Shaping a nanobody against a MepB domain protein

An arginine on a target helix offers a binder a positive charge to pair with, hydrogen bond donors and a flat surface to lie against. The starting nanobody meets it with an aspartate, an asparagine and a tryptophan. The target is a MepB domain containing protein from an unclassified Rhodococcus. All structures and binding effects here are model predictions, not experimental observations.

Target sequence: MHPELLELKRLVFDIDGSTLTDIVQEAESAEYGACAFLRDTVPVRFRVARTTPKKIGQFVTFWKRAGNGPIEPFDENDDLEILVVVTRTPERFGYFEFPKHVLRERGVLSMPGKEGKRAFRVYPTWDSPVSRTALATQLWQSRYFTDLSPGTACTLSRRTDGKPSILLDSVHPDPVGLLGEPSPTAYGDSR

Starting nanobody: QVQLVESGGGSVQAGGSLRLSCAASGVLLIVLSVGWFRQAPGKQREFVAAILSRTVNLYYADSVKGRFTITRDNAKNTMYLQMDSLKPEDTAVYYCNAWRGFFSRGSKDYWGQGTQVTVSS

Here is the predicted structure of the unmutated complex.
Amino acid sequence: MHPELLELKRLVFDIDGSTLTDIVQEAESAEYGACAFLRDTVPVRFRVARTTPKKIGQFVTFWKRAGNGPIEPFDENDDLEILVVVTRTPERFGYFEFPKHVLRERGVLSMPGKEGKRAFRVYPTWDSPVSRTALATQLWQSRYFTDLSPGTACTLSRRTDGKPSILLDSVHPDPVGLLGEPSPTAYGDSR
Amino acid sequence: QVQLVESGGGSVQAGGSLRLSCAASGVLLIVLSVGWFRQAPGKQREFVAAILSRTVNLYYADSVKGRFTITRDNAKNTMYLQMDSLKPEDTAVYYCNAWRGFFSRGSKDYWGQGTQVTVSS
């Protein structure tokens, strides 16, 4: 099991009582920690994003290959419901949980007449990108991001009724219109 | 129990100013991303402004850039929207929103009840 998956399991899955089963490594994308598993009964694809020398944010590949064929984006019919992307720096640790419908709406999954993506960039909320496109991307991704960094992490607690003690207890997928509106100028002059 | 409570709405002439407040209880806003959304009659709710957790960047819709300013006072656990140079097109119910991602078992985003802003021409 990839070390970053072990850490995520310790910090989140073990605390919320999730069971990970049917873990399969994806050897061709091993540098991105690529694997698939069931979280309880939910099919998950797992990746670890990587920092790059000259760009803010982190890069992740997310593609499949049938036999000896070319790499291709995932599509709506693939057996996954969630993409988990871990992000880490020496000081920070956090992860994205992207539901399938978000991957479809944001063009990651292939759809009839429109090819998806084989790779993309994620922006943890601790990053400060400056380009308009990167800021718009960070804004919508923030709905699916949890910061687990030391000194800032809320410890997830299990209540006897299964509810978190101090955290959000439901997900509302952000409608594209609410976060997909014309680019927020994130420029509020944060000098 | 988490609550977000907006205040500061009202009626103002075009060119005027208002300051909205969003006070939070049951959660610290510093650990969340926070923002303002608005909904005019017969329209979809639209993004106005946001501060993401741990970023120094502020986010604004193009329609309010340069006129509105979002701030957060962590000591008071309160977020603000300063609205200057108001236009009739800014007339809407304004909602405070706070969010974070949290597994497929359900992330929460929290919404206030809304406060009416009316700008007369």

Numbering is sequential along each chain, with no antibody scheme. The arginine is target Arg143, and its partners are Asp109, Asn97 and Trp99 of the binder's CDR3 loop. Substitutions are always in the binder, and each mutant is built from and compared with the current lead, initially the starting nanobody.

1. Arg54 to Gly and Thr55 to Ser in CDR2, with Ser107 to Ile in CDR3, are predicted to improve binding. Arg54 formed a salt bridge with target Asp147 but also lay against target Arg92, so glycine may relieve charge repulsion. The pose shifts, Ser55 bonds to the backbone of target Thr125 where threonine bonded to that of Asp127, and Ile107 grazes target Val171 and His172. No substitution can be credited alone, and all three enter the current lead.

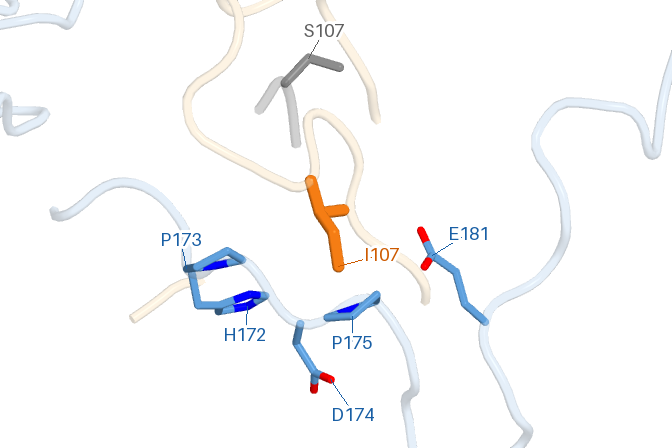
Ser107 to Ile near target His172 and Pro173, with the old binder laid onto the new pose, the old side chain gray, the new orange and target residues blue. Only one of the repeated predictions is pictured each time, with dashes for its possible hydrogen bonds; the text goes by what most predictions agree on, which may be fewer bonds.

2. With Leu28 to Trp in CDR1, plus Trp99 to Lys and Gly106 to Phe in CDR3, predicted binding is far weaker. No reliable pose emerges. Leu28 and Gly106 had no steady contacts, whereas Trp99 hydrogen bonded to target Ser142 and rested on Arg143. Replacing that ring with a positive charge beside an arginine is a plausible cause.

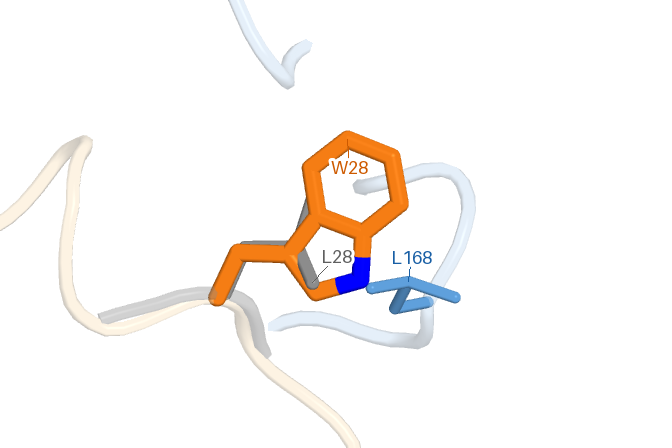
Leu28 to Trp near target Leu168, overlaid on the earlier pose.

3. The CDR3 pair Trp99 to Phe and Ile107 to Met is computed to be strongly unfavorable. The model cannot place this mutant with confidence. Phenylalanine remains aromatic but lacks the indole NH that can donate a hydrogen bond to target Ser142. Since Ile107 was only marginally engaged, position 99 is the likelier source.

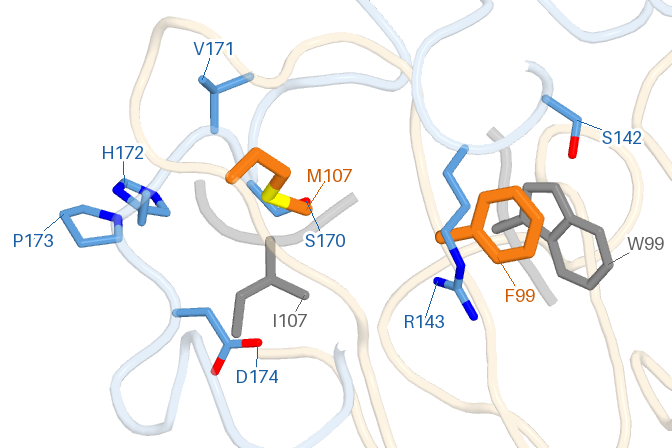
Ile107 to Met and Trp99 to Phe, with target Ser142, Arg143 and His172.

4. Gly54 to Trp in CDR2 and Gly101 to Pro in CDR3 make the modelled interaction much weaker. Gly101 paired its backbone with target Phe145, an arrangement that proline, rigid and lacking an amide hydrogen, could disrupt. Tryptophan may also crowd target Thr125 and Trp126, but there is no dependable pose to test either idea.

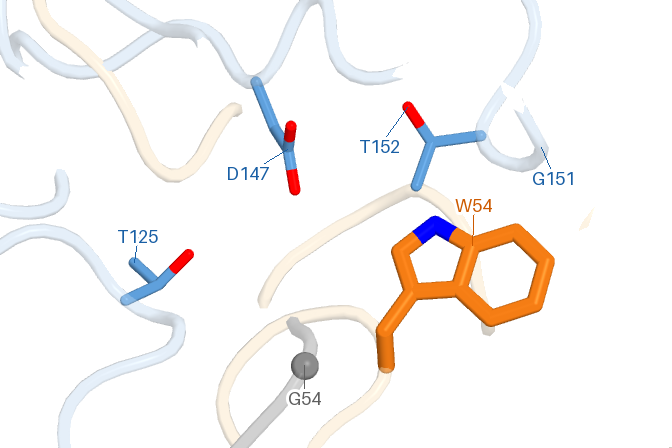
Gly54 to Trp on the earlier pose, near target Thr125, Asp147 and Thr152.

5. Tyr59 to Arg in CDR2, together with Arg100 to His in CDR3, is predicted to impair binding severely. The binding geometry becomes uncertain. Tyr59 covered target Leu135 and hydrogen bonded to Gln138, a mixed role that flexible, charged arginine may fill poorly. Arg100 had only light contacts, including target Phe145 and Cys154.

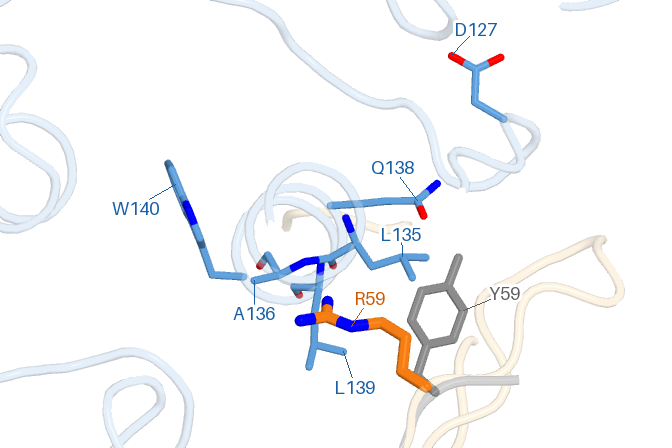
Tyr59 to Arg on the earlier pose, beside target Leu135, Gln138 and Leu139.

6. Predicted binding falls sharply with Ser33 to Asn in CDR1 and Ser55 to Ala in CDR2. Ser33 only brushed target Thr125, and Ser55 bonded to that residue through backbone atoms that alanine retains. No credible complex is obtained, and the old contacts do not explain so large a loss.

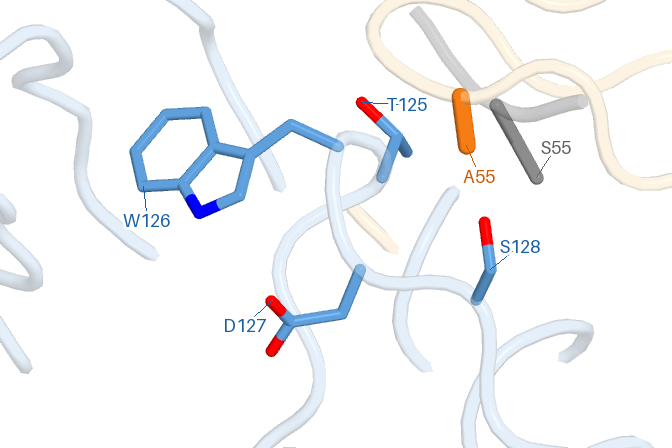
Ser55 to Ala on the earlier pose, alongside target Thr125 through Ser128.

7. Val31 to Asn in CDR1 and Phe102 to Gly in CDR3 are computed to be favorable. Phe102 merely skimmed target Glu97 and Thr146, while Gly102, in a shifted pose, makes a backbone hydrogen bond to Thr146. Shedding an underused ring may let the loop settle closer. Position 31 has no steady contact before or after, though an indirect contribution is possible. This mutant becomes the current lead.

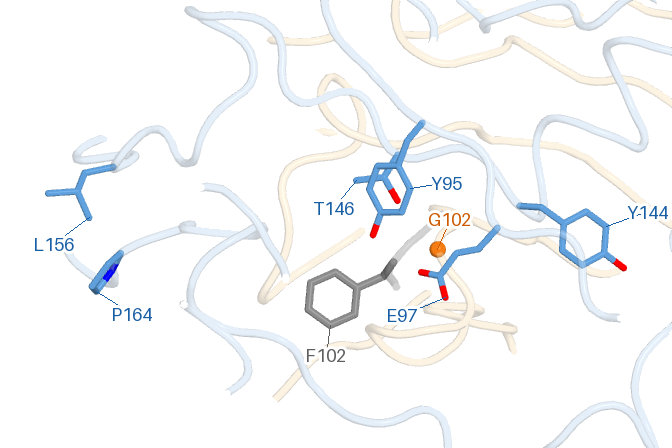
Phe102 to Gly among target Tyr95, Glu97, Tyr144 and Thr146.

8. The modelled interaction gets far weaker when CDR3 takes Trp99 to Asp, Gly102 to Ser and Tyr110 to Leu. No trustworthy pose remains. Aspartate could complement the charge of target Arg143, but probably cannot replace tryptophan's broad packing surface. Serine may also disturb the backbone bond from Gly102 to target Thr146, while Tyr110 had only grazed target Asp174.

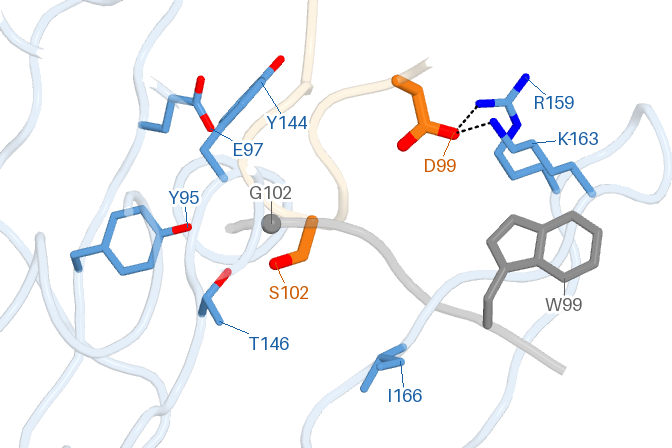
Gly102 to Ser and Trp99 to Asp, with target Glu97, Tyr144 and Thr146.

9. Gly54 to Ser in CDR2 and Asn97 to Leu in CDR3 are predicted to impair binding greatly. Leucine resembles asparagine in size, but its side chain cannot accept the hydrogen bond from target Arg143. Serine may also restrict the loop near target Thr125 and Trp126. With the pose unresolved, either could be responsible.

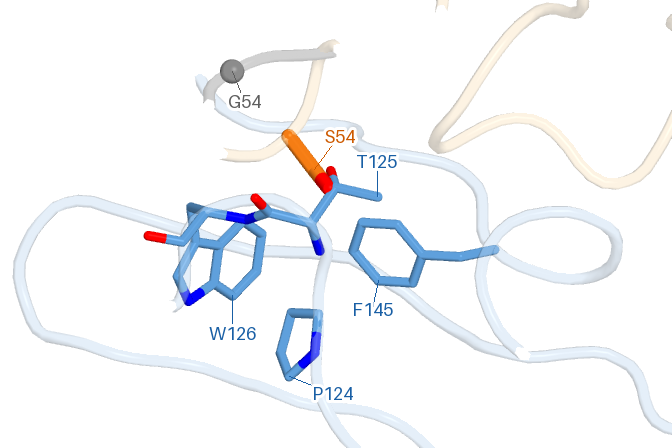
Gly54 to Ser on the earlier pose, near target Thr125, Trp126 and Phe145.

10. Val34 to Ile in CDR1 and Phe103 to Leu in CDR3 leave predicted binding about the same. Phe103 sat against target Ile82, Glu97 and Pro99. As the pose shifts, leucine exchanges Pro99 for target Phe13, Val84 and Tyr95, and its backbone bonds to target Arg39, Tyr95 and Glu97. Position 34 stays out of contact. New contacts evidently need not bring a net gain, and the current lead is retained.

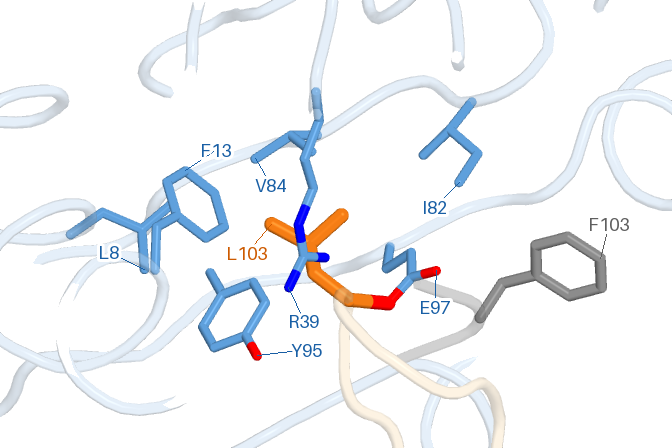
Phe103 to Leu among target Phe13, Ile82 and Tyr95, with the old binder laid onto the new pose.

11. Combining Ile107 to Ala with Tyr110 to Arg in CDR3 is computed to be highly unfavorable. The complex is no longer well defined. Ile107 had no steady contact in the current lead, and Tyr110 only a slight one with target Asp174, so direct contacts do not account for the result.

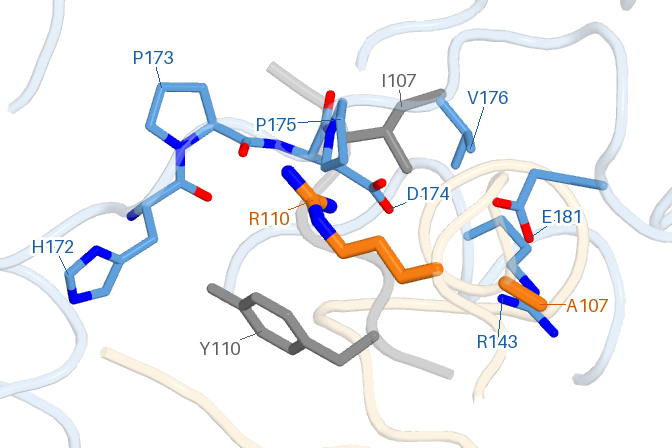
Ile107 to Ala and Tyr110 to Arg on the earlier pose, with target Arg143, His172 and Asp174.

12. After Val27 to Met in CDR1, with Ser53 to Arg and Val56 to Ile in CDR2, predicted binding is much weaker. Locally little changes: position 27 stays unengaged, 53 keeps its backbone bond to target Thr125, and 56 still brushes target Ser128. However, the pose shifts and binder Gly101 loses its backbone pairing with target Phe145. Added bulk in one loop may be displacing another.

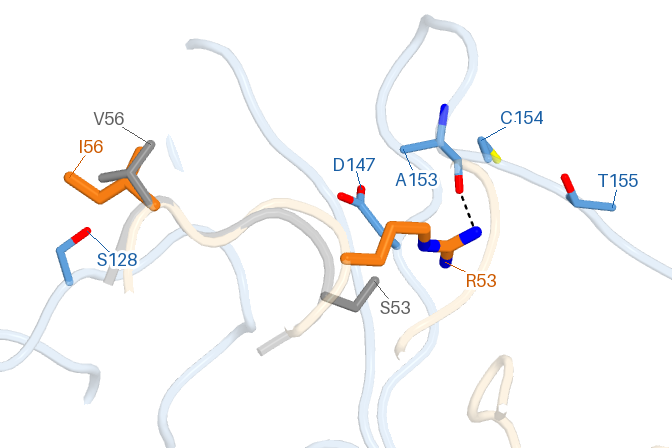
Ser53 to Arg and Val56 to Ile, with target Ser128, Asp147 and Cys154.

13. Gly54 to Met in CDR2 and Trp99 to Tyr in CDR3 greatly weaken the modelled interaction. Tyrosine preserves the hydrogen bond to target Ser142 and the contact with Arg143, while methionine makes only glancing contacts around target Trp126. The binder shifts, gaining contacts through Gly102 and Arg105 but again losing the bond from Gly101 to target Phe145. That loss may outweigh the gains.

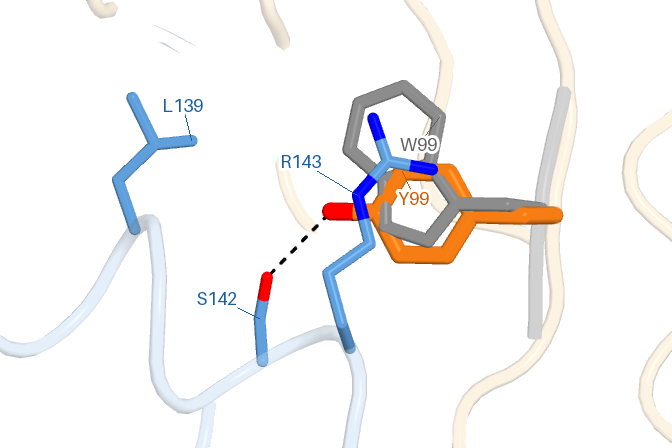
Trp99 to Tyr beside target Leu139, Ser142 and Arg143, with the old binder laid onto the new pose.

14. Gly102 to Arg and Phe103 to Leu, neighbors in CDR3, are computed to be roughly neutral. In a shifted pose, position 102 loses its backbone bond to target Thr146, and both new residues only skim target Tyr95 and Glu97. The contacts do not show why this looser fit is tolerated. Neither substitution is kept.

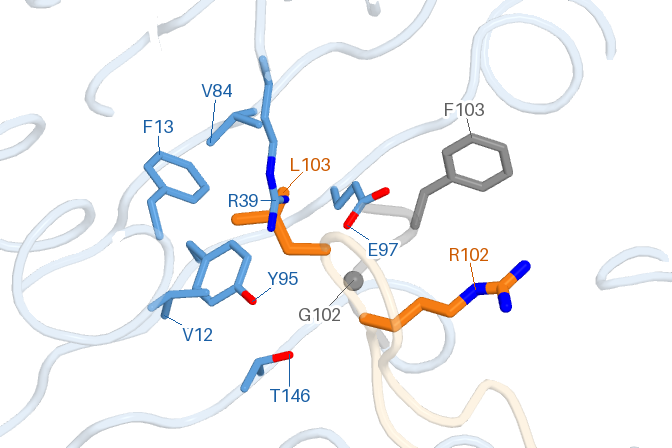
Phe103 to Leu and Gly102 to Arg near target Tyr95, Glu97 and Thr146, with the old binder laid onto the new pose.

15. Predicted binding is essentially unchanged by Asn31 to Ser in CDR1 and Arg105 to Gly in CDR3. Arg105 lay only loosely against target Glu97 and Leu168, so its removal may cost little. The pose adjusts, Ser31 meets target Ala153, and binder Gly101 gains a backbone bond with target Arg143. The current lead stands.

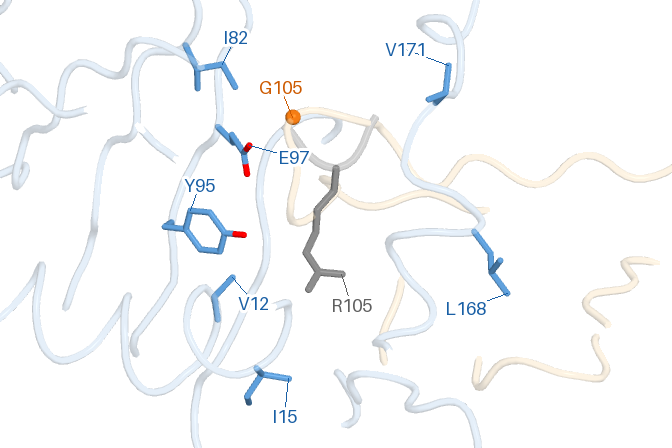
Arg105 to Gly, with target Ile82, Glu97 and Leu168.

16. Ser53 to Gly in CDR2, with Gly102 to Phe and Ser104 to Gly in CDR3, is predicted to impair binding. Position 53 keeps its backbone bond to target Thr125 as the pose shifts. The restored Phe102 finds no steady partner, and the hydrogen bonds from positions 102 and 104 to target Thr146 and Glu97 disappear. These polar losses probably outweigh new packing by binder Phe103.

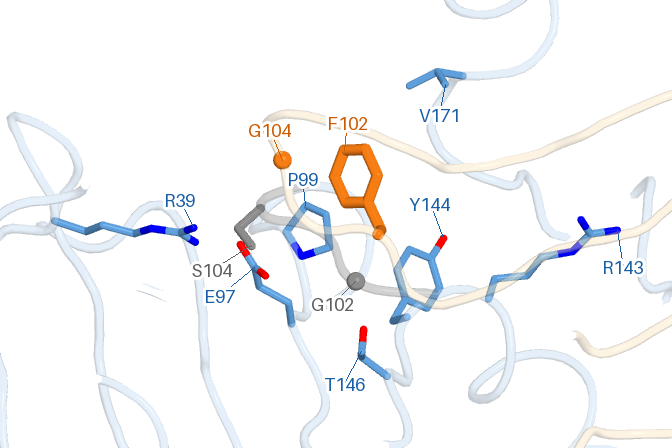
Ser104 to Gly and Gly102 to Phe near target Glu97, Tyr144 and Thr146.

17. Asn31 to Gly, Ser55 to Met and Asp109 to Lys, one in each CDR, are computed to be strongly unfavorable. No convincing pose is found. Asn31 had no steady contact and Ser55 only light ones, but Asp109 formed a salt bridge with target Arg143. Reversing its charge likely turns attraction into repulsion, even though nearby target Glu181 might suit a lysine.

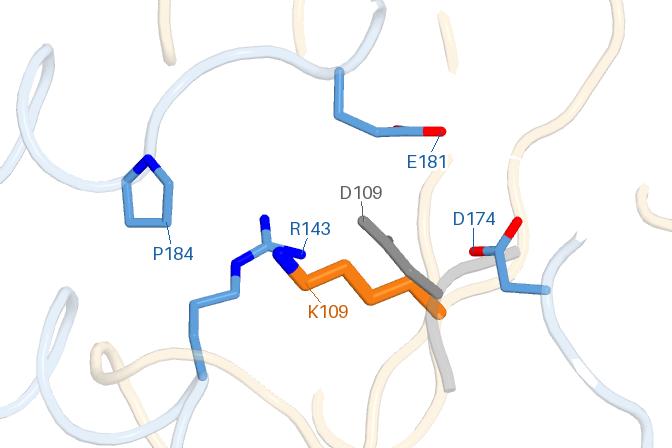
Asp109 to Lys on the earlier pose, with target Arg143, Asp174 and Glu181.

18. With Phe103 to Leu and Ile107 to Ala in CDR3, predicted binding is stronger. In a shifted pose, Leu103 keeps phenylalanine's contacts with target Ile82, Glu97 and Pro99, adds Tyr144 and Ile166, and bonds through its backbone to target Glu97 and Leu167. Binder Gly102 gains a backbone bond with target Arg143, while position 107 remains unengaged. Leu103 brought no net gain in mutants 10 and 14, so its fit seems to depend on context, perhaps on the smaller Ala107. Both substitutions are kept.

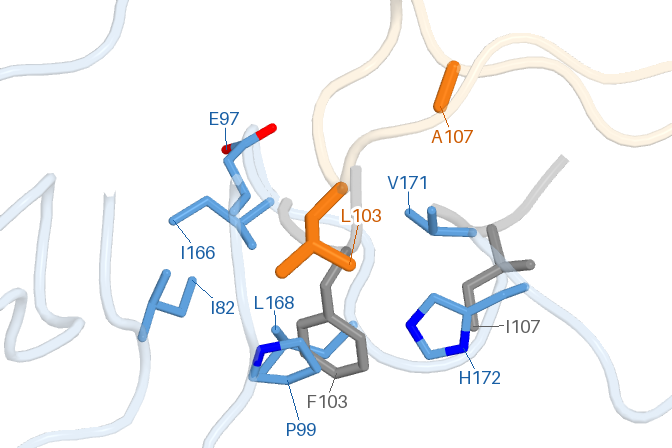
Phe103 to Leu and Ile107 to Ala, with target Ile82, Glu97, Pro99 and Ile166.

Mutant 18 is the best design overall, with predicted binding far stronger than at the start and a confidently modelled interface. Its net substitutions are Val31 to Asn, Arg54 to Gly, Thr55 to Ser, Phe102 to Gly, Phe103 to Leu and Ser107 to Ala.

Final nanobody: QVQLVESGGGSVQAGGSLRLSCAASGVLLINLSVGWFRQAPGKQREFVAAILSGSVNLYYADSVKGRFTITRDNAKNTMYLQMDSLKPEDTAVYYCNAWRGGLSRGAKDYWGQGTQVTVSS

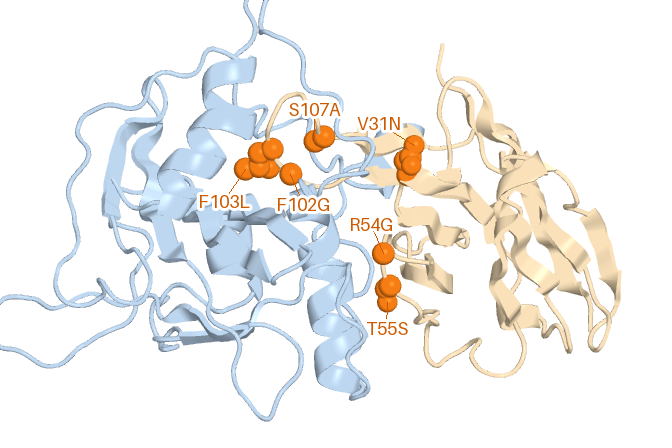
The final complex, with the target pale blue, the binder pale orange and side chains that differ from the start as orange spheres.

The predictions favor a binder that surrounds target Arg143 with a hydrogen bond acceptor at 97, tryptophan at 99 and a negative charge at 109. They also favor a CDR3 backbone lying close along the target, with Gly101 paired to target Phe145 and glycine preferred over phenylalanine at 102. Binder position 103 suits a hydrophobic side chain against target Ile82 and Pro99, followed by Ser104 bonding to target Glu97. In CDR2, the favored pattern is small residues at 54 and 55, with Leu52 and Tyr59 covering the target helix that bears Leu135, Gln138 and Leu139. Framework Phe47 and Asp62, never varied, meet target Leu139 and Arg132.

Because substitutions always came in groups, these preferences are inferences. Within that limit, the predictions argue against replacing binder Trp99, Tyr59 or Tyr110, placing positive charge beside target Arg143, adding bulk at binder positions 53 to 55, or pulling Gly101 away from its partner strand on the target.